# Mutating a minibinder against the PH domain of human PLEKHF2

The target is the PH domain of human Pleckstrin homology domain-containing family F member 2.

Target sequence: VLIGEGVLTKLCRKKPKARQFFLFNDILVYGNIVIQKKKYNKQHIIPLENVTIDSIKDEGDLRNGWLIKTPTKSFAVYAATATEKSEWMNHINKCVT

Starting binder: SRARIRREFRRLLIPILRAGIRYLRDIRRNGRKDEYLKDEVDDLVNNADYRYGGGPEERRILNRVNRAIDRIDIRELERMLRRALQ

Folding the sequences together gives this model.
């Protein structure tokens, strides 16, 4: 079941990039924004099992961020507003509990 | 213990090296940097760096990986993978 979707800034080894995210009850999906949405093999799928998140302090232009941690992958994402950050984190926390 | 940390880091390192080799081979074949393959490598490396990057041995290895990726040095990643699989 789709819980929410939106664009977040993802930090790619010190280079911020915009990515489209989709949160379902059991997976988190992300990929390129302007690519053809029909290319499912071009999107990353993260099972929410064993996912944890931690808030990140605002630093310069990187604001409203949190760290997504999985057993194999980890990365920071940043929302446009503090409200959006809180909503994303609350929804993710509900799915992983 | 150092032995446990080395084993756990090796388990993270092998997928990094495989993803890196695939990413670099794709660059050589297609002449451009595929963002999907790059994300795979970046996200795996970032996790290993987060979990083990504070160790000097692990830091040196991750630095070698990053340099090899930056230089598109497929042979270096292949050497590292062969050693990690021993």
């Amino acid at each position: 079941v789709l819980i929410g979707e939106g664009v977040l800034t993802k930090l790619c080894r010190k280079k911020p990039k915009a990515r489209q995210f989709f949160l379902f009850n059991d997976i988190l999906v992300y990929g390129n924004i302007v690519i053809q949405k029909k290319k499912y093999n071009k999107q990353h799928i993260i099972p929410l099992e064993n996912v944890t998140i931690d808030s990140i302090k605002d630093e310069g232009d990187l604001r409203n961020g949190w760290l997504i941690k999985t057993p194999t992958k980890s990365f920071a994402v940043y929302a446009a507003t503090a409200t959006e950050k809180s909503e994303w984190m609350n929804h993710i926390n509900k799915c992983v509990t | 213990s150092r032995a446990r940390i080395r084993r756990e880091f090796r388990r993270l390192l092998i997928p990094i090296l495989r993803a890196g080799i695939r990413y670099l081979r794709d660059i050589r074949r297609n002449g451009r940097k595929d963002e999907y393959l790059k994300d795979e490598v970046d996200d795996l490396v970032n996790n290993a760096d987060y979990r083990y990057g504070g160790g000097p041995e692990e830091r040196r290895i991750l630095n070698r990986v990053n340099r090899a990726i930056d230089r598109i040095d497929i042979r270096e990643l292949e050497r590292m993978l062969r050693r990690a699989l021993q």

All structures and outcomes here come from prediction, and no binding was measured.

## Helix 2 and the target's basic side chains

The first mutant combines D39N and D43L in the binder's second helix. Asp39 forms salt bridges with target Lys10 and Arg19, while Asp43 pairs with Lys10 and hydrogen-bonds to target Tyr30. The calculation strongly disfavors the change, so the starting design remains the current lead. No reliable binding mode emerges, probably because Lys10 loses both acidic partners.

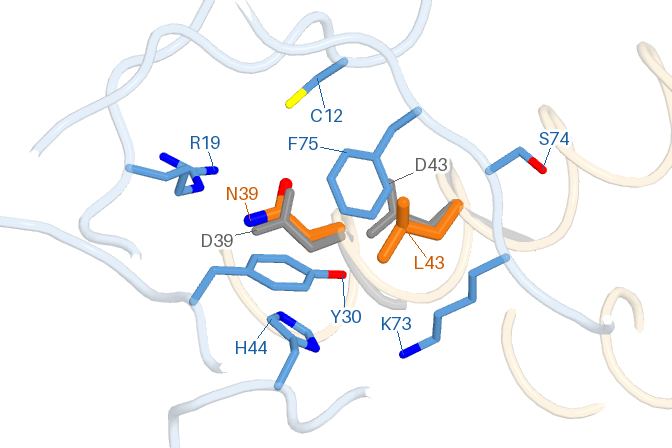
D43L and D39N overlaid on the starting pose near target Arg19, Tyr30 and His44, with old side chains gray, new ones orange and target residues blue. Here and below, any dashes link polar atoms that lie close in one sampled model; the description keeps to bonds found in a majority of the models.

D39S alone replaces that same partner of target Lys10 and Arg19, which also rests against target His44. The modelled interaction gets weaker. Serine hardly reaches any of them, suggesting that this site needs aspartate's charge, its length or both.

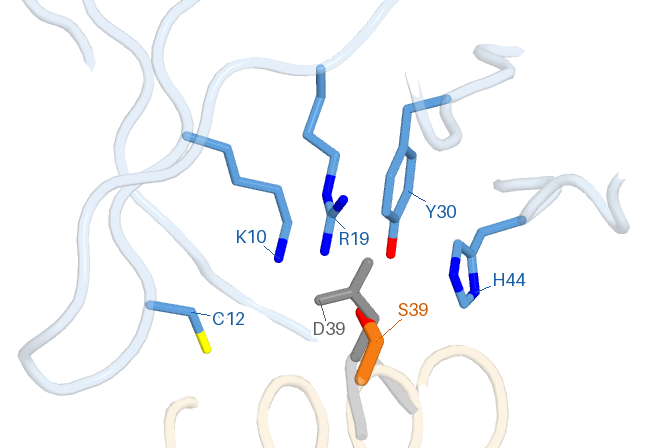
D39S beside target Lys10, Arg19 and His44.

Next come E35K and N66V. Binder Glu35 bridges target Lys17 and Arg19, and Asn66, on helix 3, hydrogen-bonds to target Arg13. The pair is predicted to be deleterious. Lys35 retains only a contact with target Asn32, and Val66 touches Arg13 without bonding to it. Either loss could be responsible.

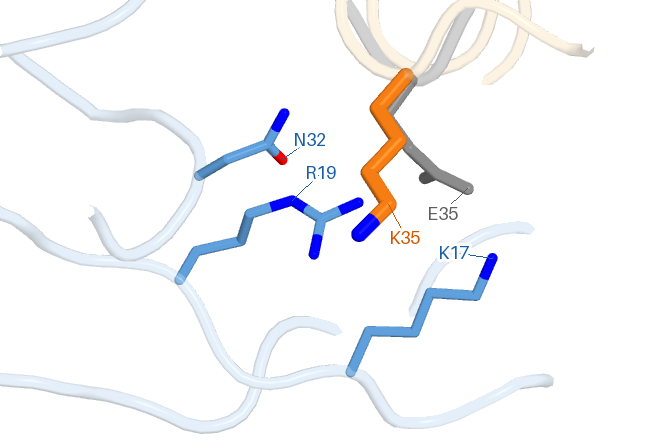
E35K with target Lys17, Arg19 and Asn32.

E35D shortens the acid facing target Lys17 and Arg19, while D43N neutralizes a partner of target Lys10. This mutant is disfavored by the calculation. Asp35 falls short of its partners, and Asn43 keeps hydrogen bonds to Lys10 and target Tyr30 but gives up the salt bridge. Reach and charge may both matter.

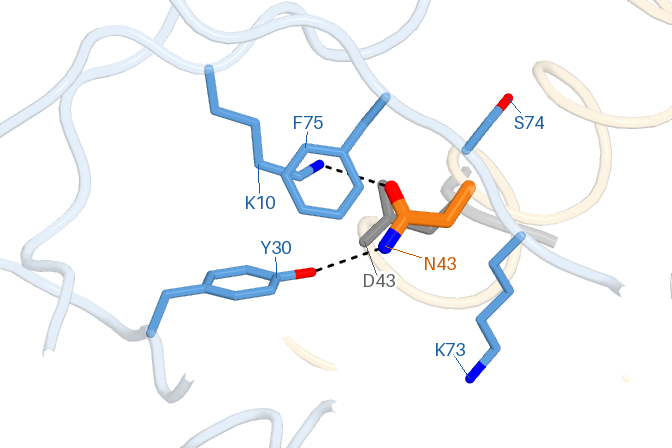
D43N among target Lys10, Tyr30 and Phe75.

L12F enlarges a helix 1 residue that grazes target Pro71, and D42E lengthens the acid paired with target Arg13. Predicted binding weakens. Phe12 remains peripheral, and Glu42 touches Arg13 without forming the salt bridge, so conserving charge does not seem to guarantee the geometry.

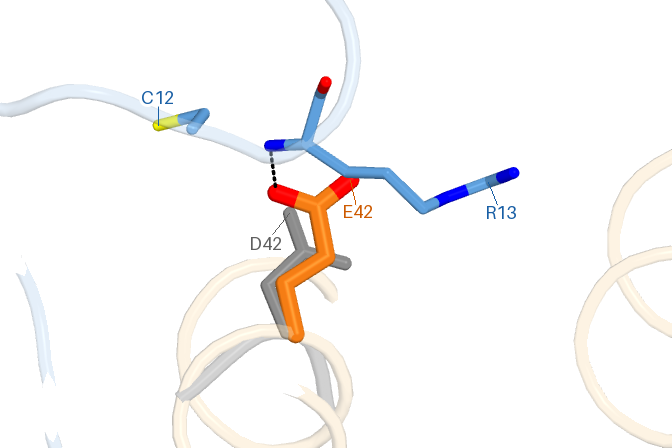
D42E next to target Cys12 and Arg13.

E35Q and D39N turn the acids facing target Lys10, Lys17 and Arg19 into amides. The pair is predicted to be strongly deleterious, and the binder finds no dependable placement. Since the shapes change little, lost charge is the likely cause.

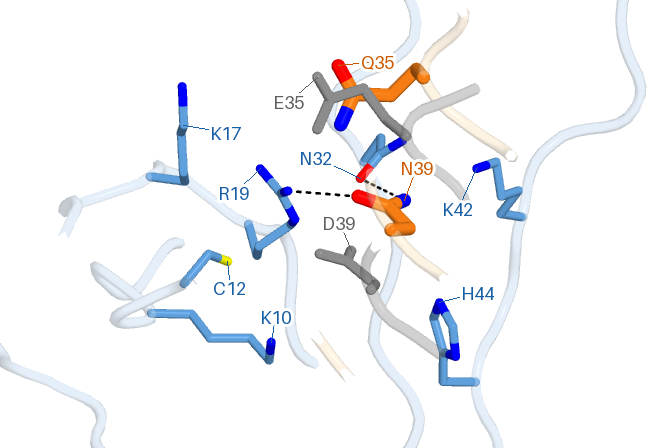
D39N and E35Q with target Lys10, Lys17 and Arg19.

## Around target His44 and the Thr70–Ser74 segment

Y36W and E40I alter binder Tyr36, which lies against target Lys42, Gln43 and His44, and Glu40, which bonds to His44 and target Lys73. The modelled interaction weakens. Trp36 keeps the packing and adds hydrogen bonds, but Ile40 merely touches His44. Losing the glutamate's polar contacts may outweigh anything the larger ring offers.

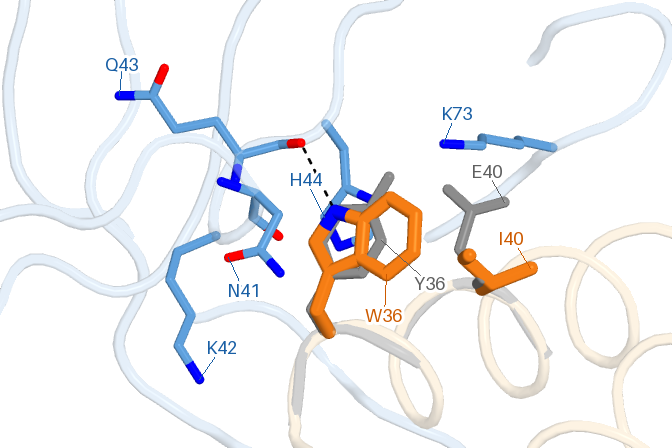
Y36W and E40I with target Lys42, Gln43, His44 and Lys73.

L44Q comes with N47R. Binder Leu44 touches target Thr72, while Asn47 hydrogen-bonds to the backbone of target Pro71 and Thr72 and to Ser74. The calculation disfavors the combination. Gln44 makes little contact, and Arg47 bonds instead to the backbone of target Thr70, which binder Arg51 lets go. Arginine may be too long for the asparagine's niche.

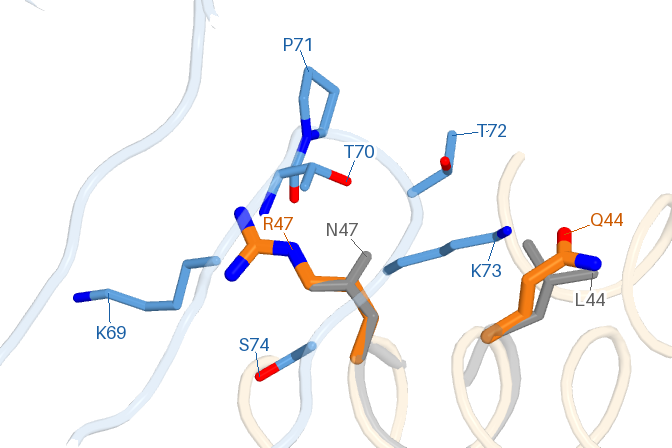
N47R and L44Q along target Thr70 to Ser74.

Y36H and N47Q change the ring beside target His44 and the amide bonded to the backbone of target Pro71 and Thr72. Here the modelled interaction gets much weaker. His36 hydrogen-bonds to His44, but binder Glu40 loses its packing there. Gln47 shifts to the target Thr70 backbone as arginine did, again at the expense of binder Arg51, hinting that extra length is a liability.

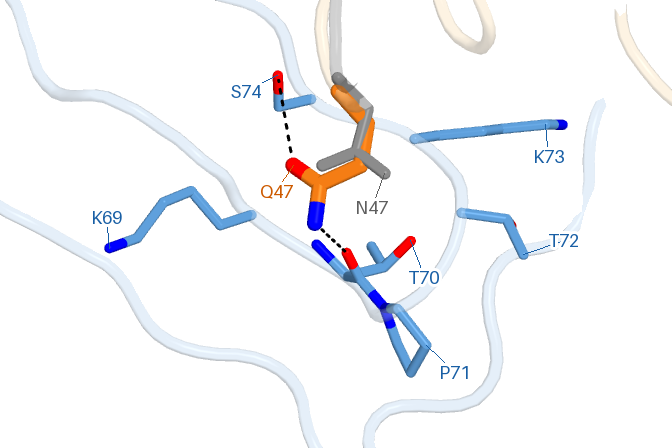
N47Q beside target Thr70, Pro71, Thr72 and Ser74.

## The Arg13 side and neighboring helix 2 sites

P15I replaces a helix 1 proline with no steady target contact, and K38E reverses a positive charge near target Arg13. This mutant is favored by the calculation and becomes the current lead. Glu38 takes over the salt bridge to target Lys17 from binder Glu35, Ile15 brushes target Thr72, and binder Val45 now meets Arg13. Relief of repulsion or a more regular helix could explain the gain.

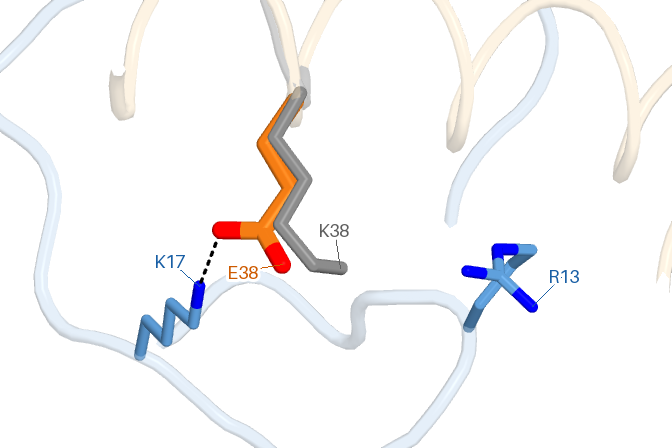
K38E with target Arg13 and Lys17.

On this background, Y36S removes the ring lying along target Lys42, Gln43 and His44. It is predicted to be deleterious. Serine hydrogen-bonds to His44 but packs only against Lys42, and binder Glu40 also loses packing with His44. The new bonds apparently cannot replace the aromatic surface.

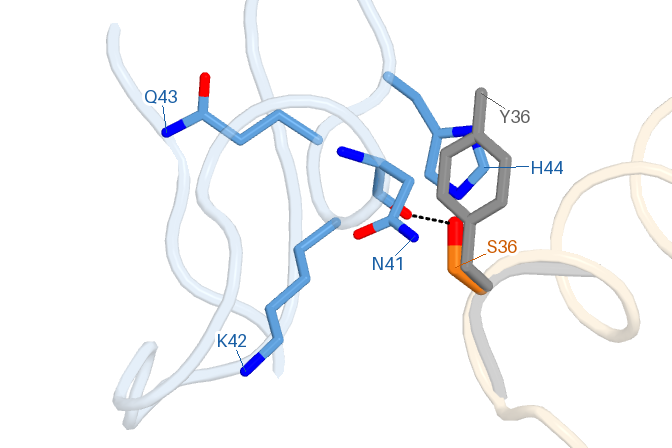
Y36S facing target Lys42, Gln43 and His44.

E35N and N47S shorten the binder's partner for target Arg19 and its link to the backbone of target Pro71 and Thr72. Predicted binding falls sharply. Asn35 contacts only target Asn32, while Ser47 reaches target Lys73 and Ser74 but neither Pro71 nor Thr72. Loosening two separate anchors probably accounts for the drop.

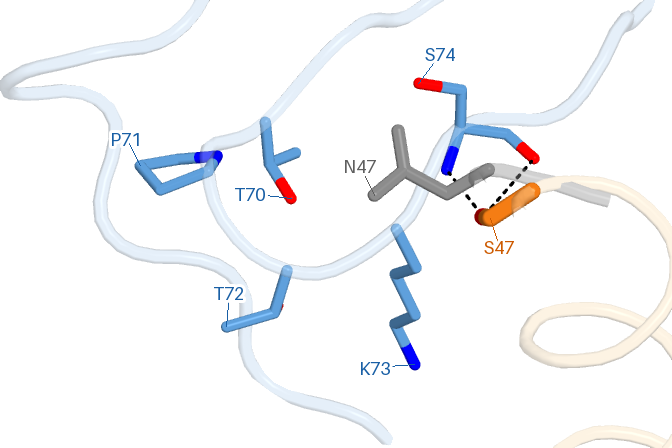
N47S near target Pro71, Thr72, Lys73 and Ser74.

V45Q puts a polar side chain where valine leans on target Arg13. The change is predicted to be neutral and is not kept. Gln45 scarcely meets Arg13, and binder Asn66 loses its hydrogen bond there, so these contacts appear to contribute little.

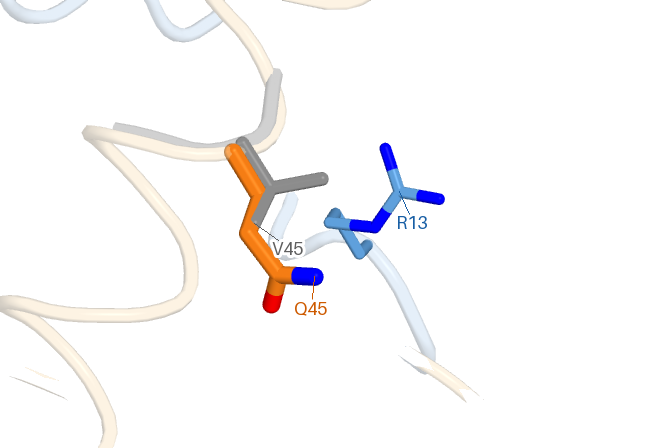
V45Q beside target Arg13.

N47D swaps the amide bonded to target Pro71, Thr72 and Ser74 for an acid of similar size. The calculation disfavors it heavily. Asp47 still bonds to Ser74, but the backbone bonds to Pro71 and Thr72 disappear, as does the main-chain bond between binder Asp43 and Ser74. A carboxylate cannot donate hydrogen bonds to backbone carbonyls, which likely explains why an acid fails even on this basic surface.

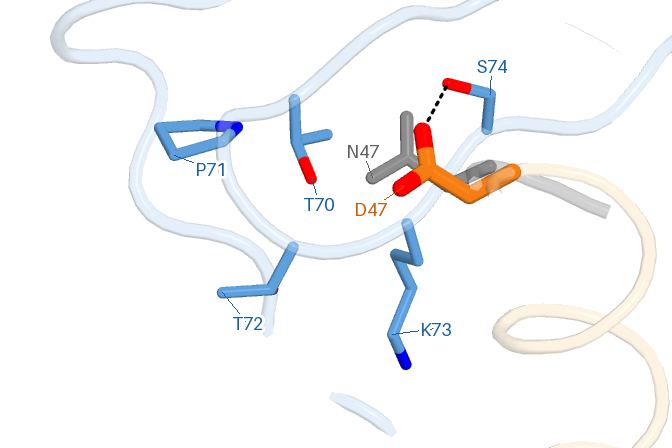
N47D with target Pro71, Thr72 and Ser74.

## Along helix 2, from target Lys17 to Thr72

E38M replaces the acid paired with target Lys17, and Y50I replaces a ring resting on target Leu67 and Lys69. The modelled interaction gets stronger, making this the current lead. Met38 lies against Lys17, whose salt bridge returns to binder Glu35, and Ile50 contacts only Leu67. Position 38 thus seems not to need an acid, though the contacts do not reveal which mutation helps.

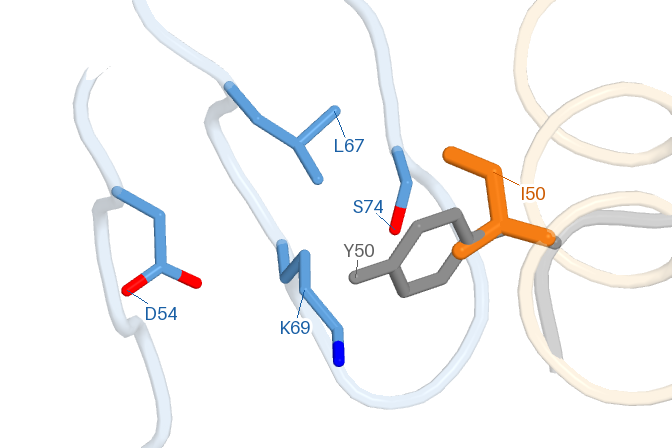
Y50I near target Leu67 and Lys69.

Y36D and N66G remove the ring beside target His44 and the hydrogen bond to target Arg13. Together they are predicted to be highly deleterious. Asp36 reaches target Asn32 and Lys42, but both it and binder Glu40 lose His44. This echoes the packing lost with serine, although glycine may also destabilize helix 3.

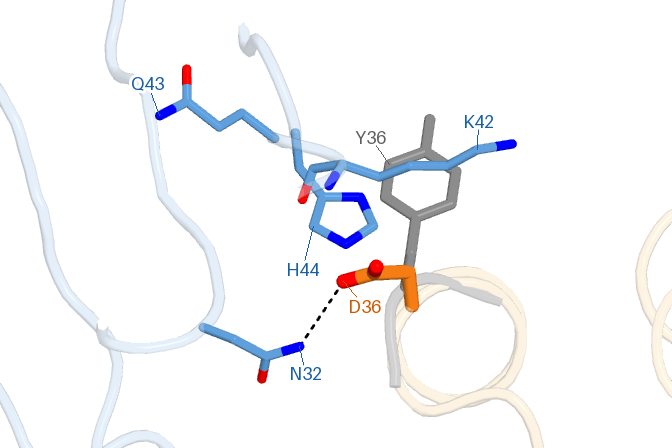
Y36D among target Asn32, Lys42, Gln43 and His44.

L44S trims the binder leucine that now touches target Thr72 and Lys73. It is predicted to be beneficial and is kept. Ser44 itself makes almost no contact, but binder Ile15 settles against Thr72, Asp39 gains a hydrogen bond to target His44, and Asp42 meets target Cys12. Removing bulk may let the helices seat more closely.

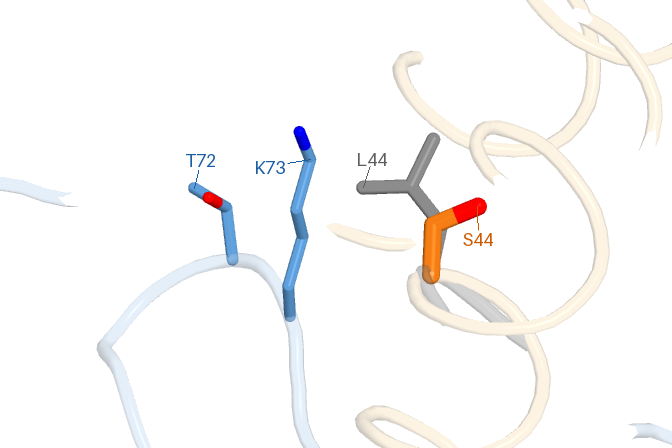
L44S beside target Thr72 and Lys73.

## What the target wants

The best design carries P15I, K38M, L44S and Y50I, and is predicted to bind far better than the start, with a confidently modelled interface.

Final binder: SRARIRREFRRLLIIILRAGIRYLRDIRRNGRKDEYLMDEVDDSVNNADIRYGGGPEERRILNRVNRAIDRIDIRELERMLRRALQ

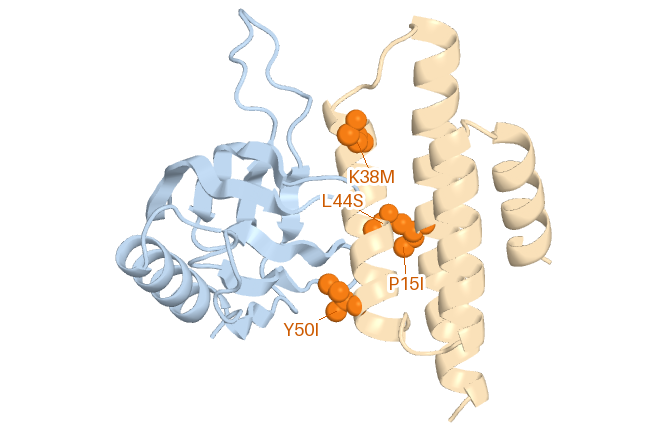
The final complex, with the target pale blue, the binder pale orange and side chains that differ from the start as orange spheres.

The predictions favor an acidic face on helix 2. Binder Glu35 serves target Lys17 and Arg19, Asp39 serves Lys10 and Arg19, Glu40 serves His44 and Lys73, Asp42 serves Arg13, and Asp43 serves Lys10 and Tyr30. Only Asp39 was tested alone, but every mutant that neutralized or resized one of these acids was disfavored.

Flanking the acids, the calculations prefer binder Tyr36 against target Lys42 to His44, and Asn47, whose short amide bonds to the backbone of target Pro71 and Thr72. A small serine is favored over leucine at binder position 44. Ile15, Met38 and Ile50 suit the margins, although each arose in a double mutant.

The changes to avoid, by these predictions, are stripping the acids, shrinking the ring at binder position 36, altering the length or charge of Asn47, and probably placing a positive charge at position 38, near target Arg13.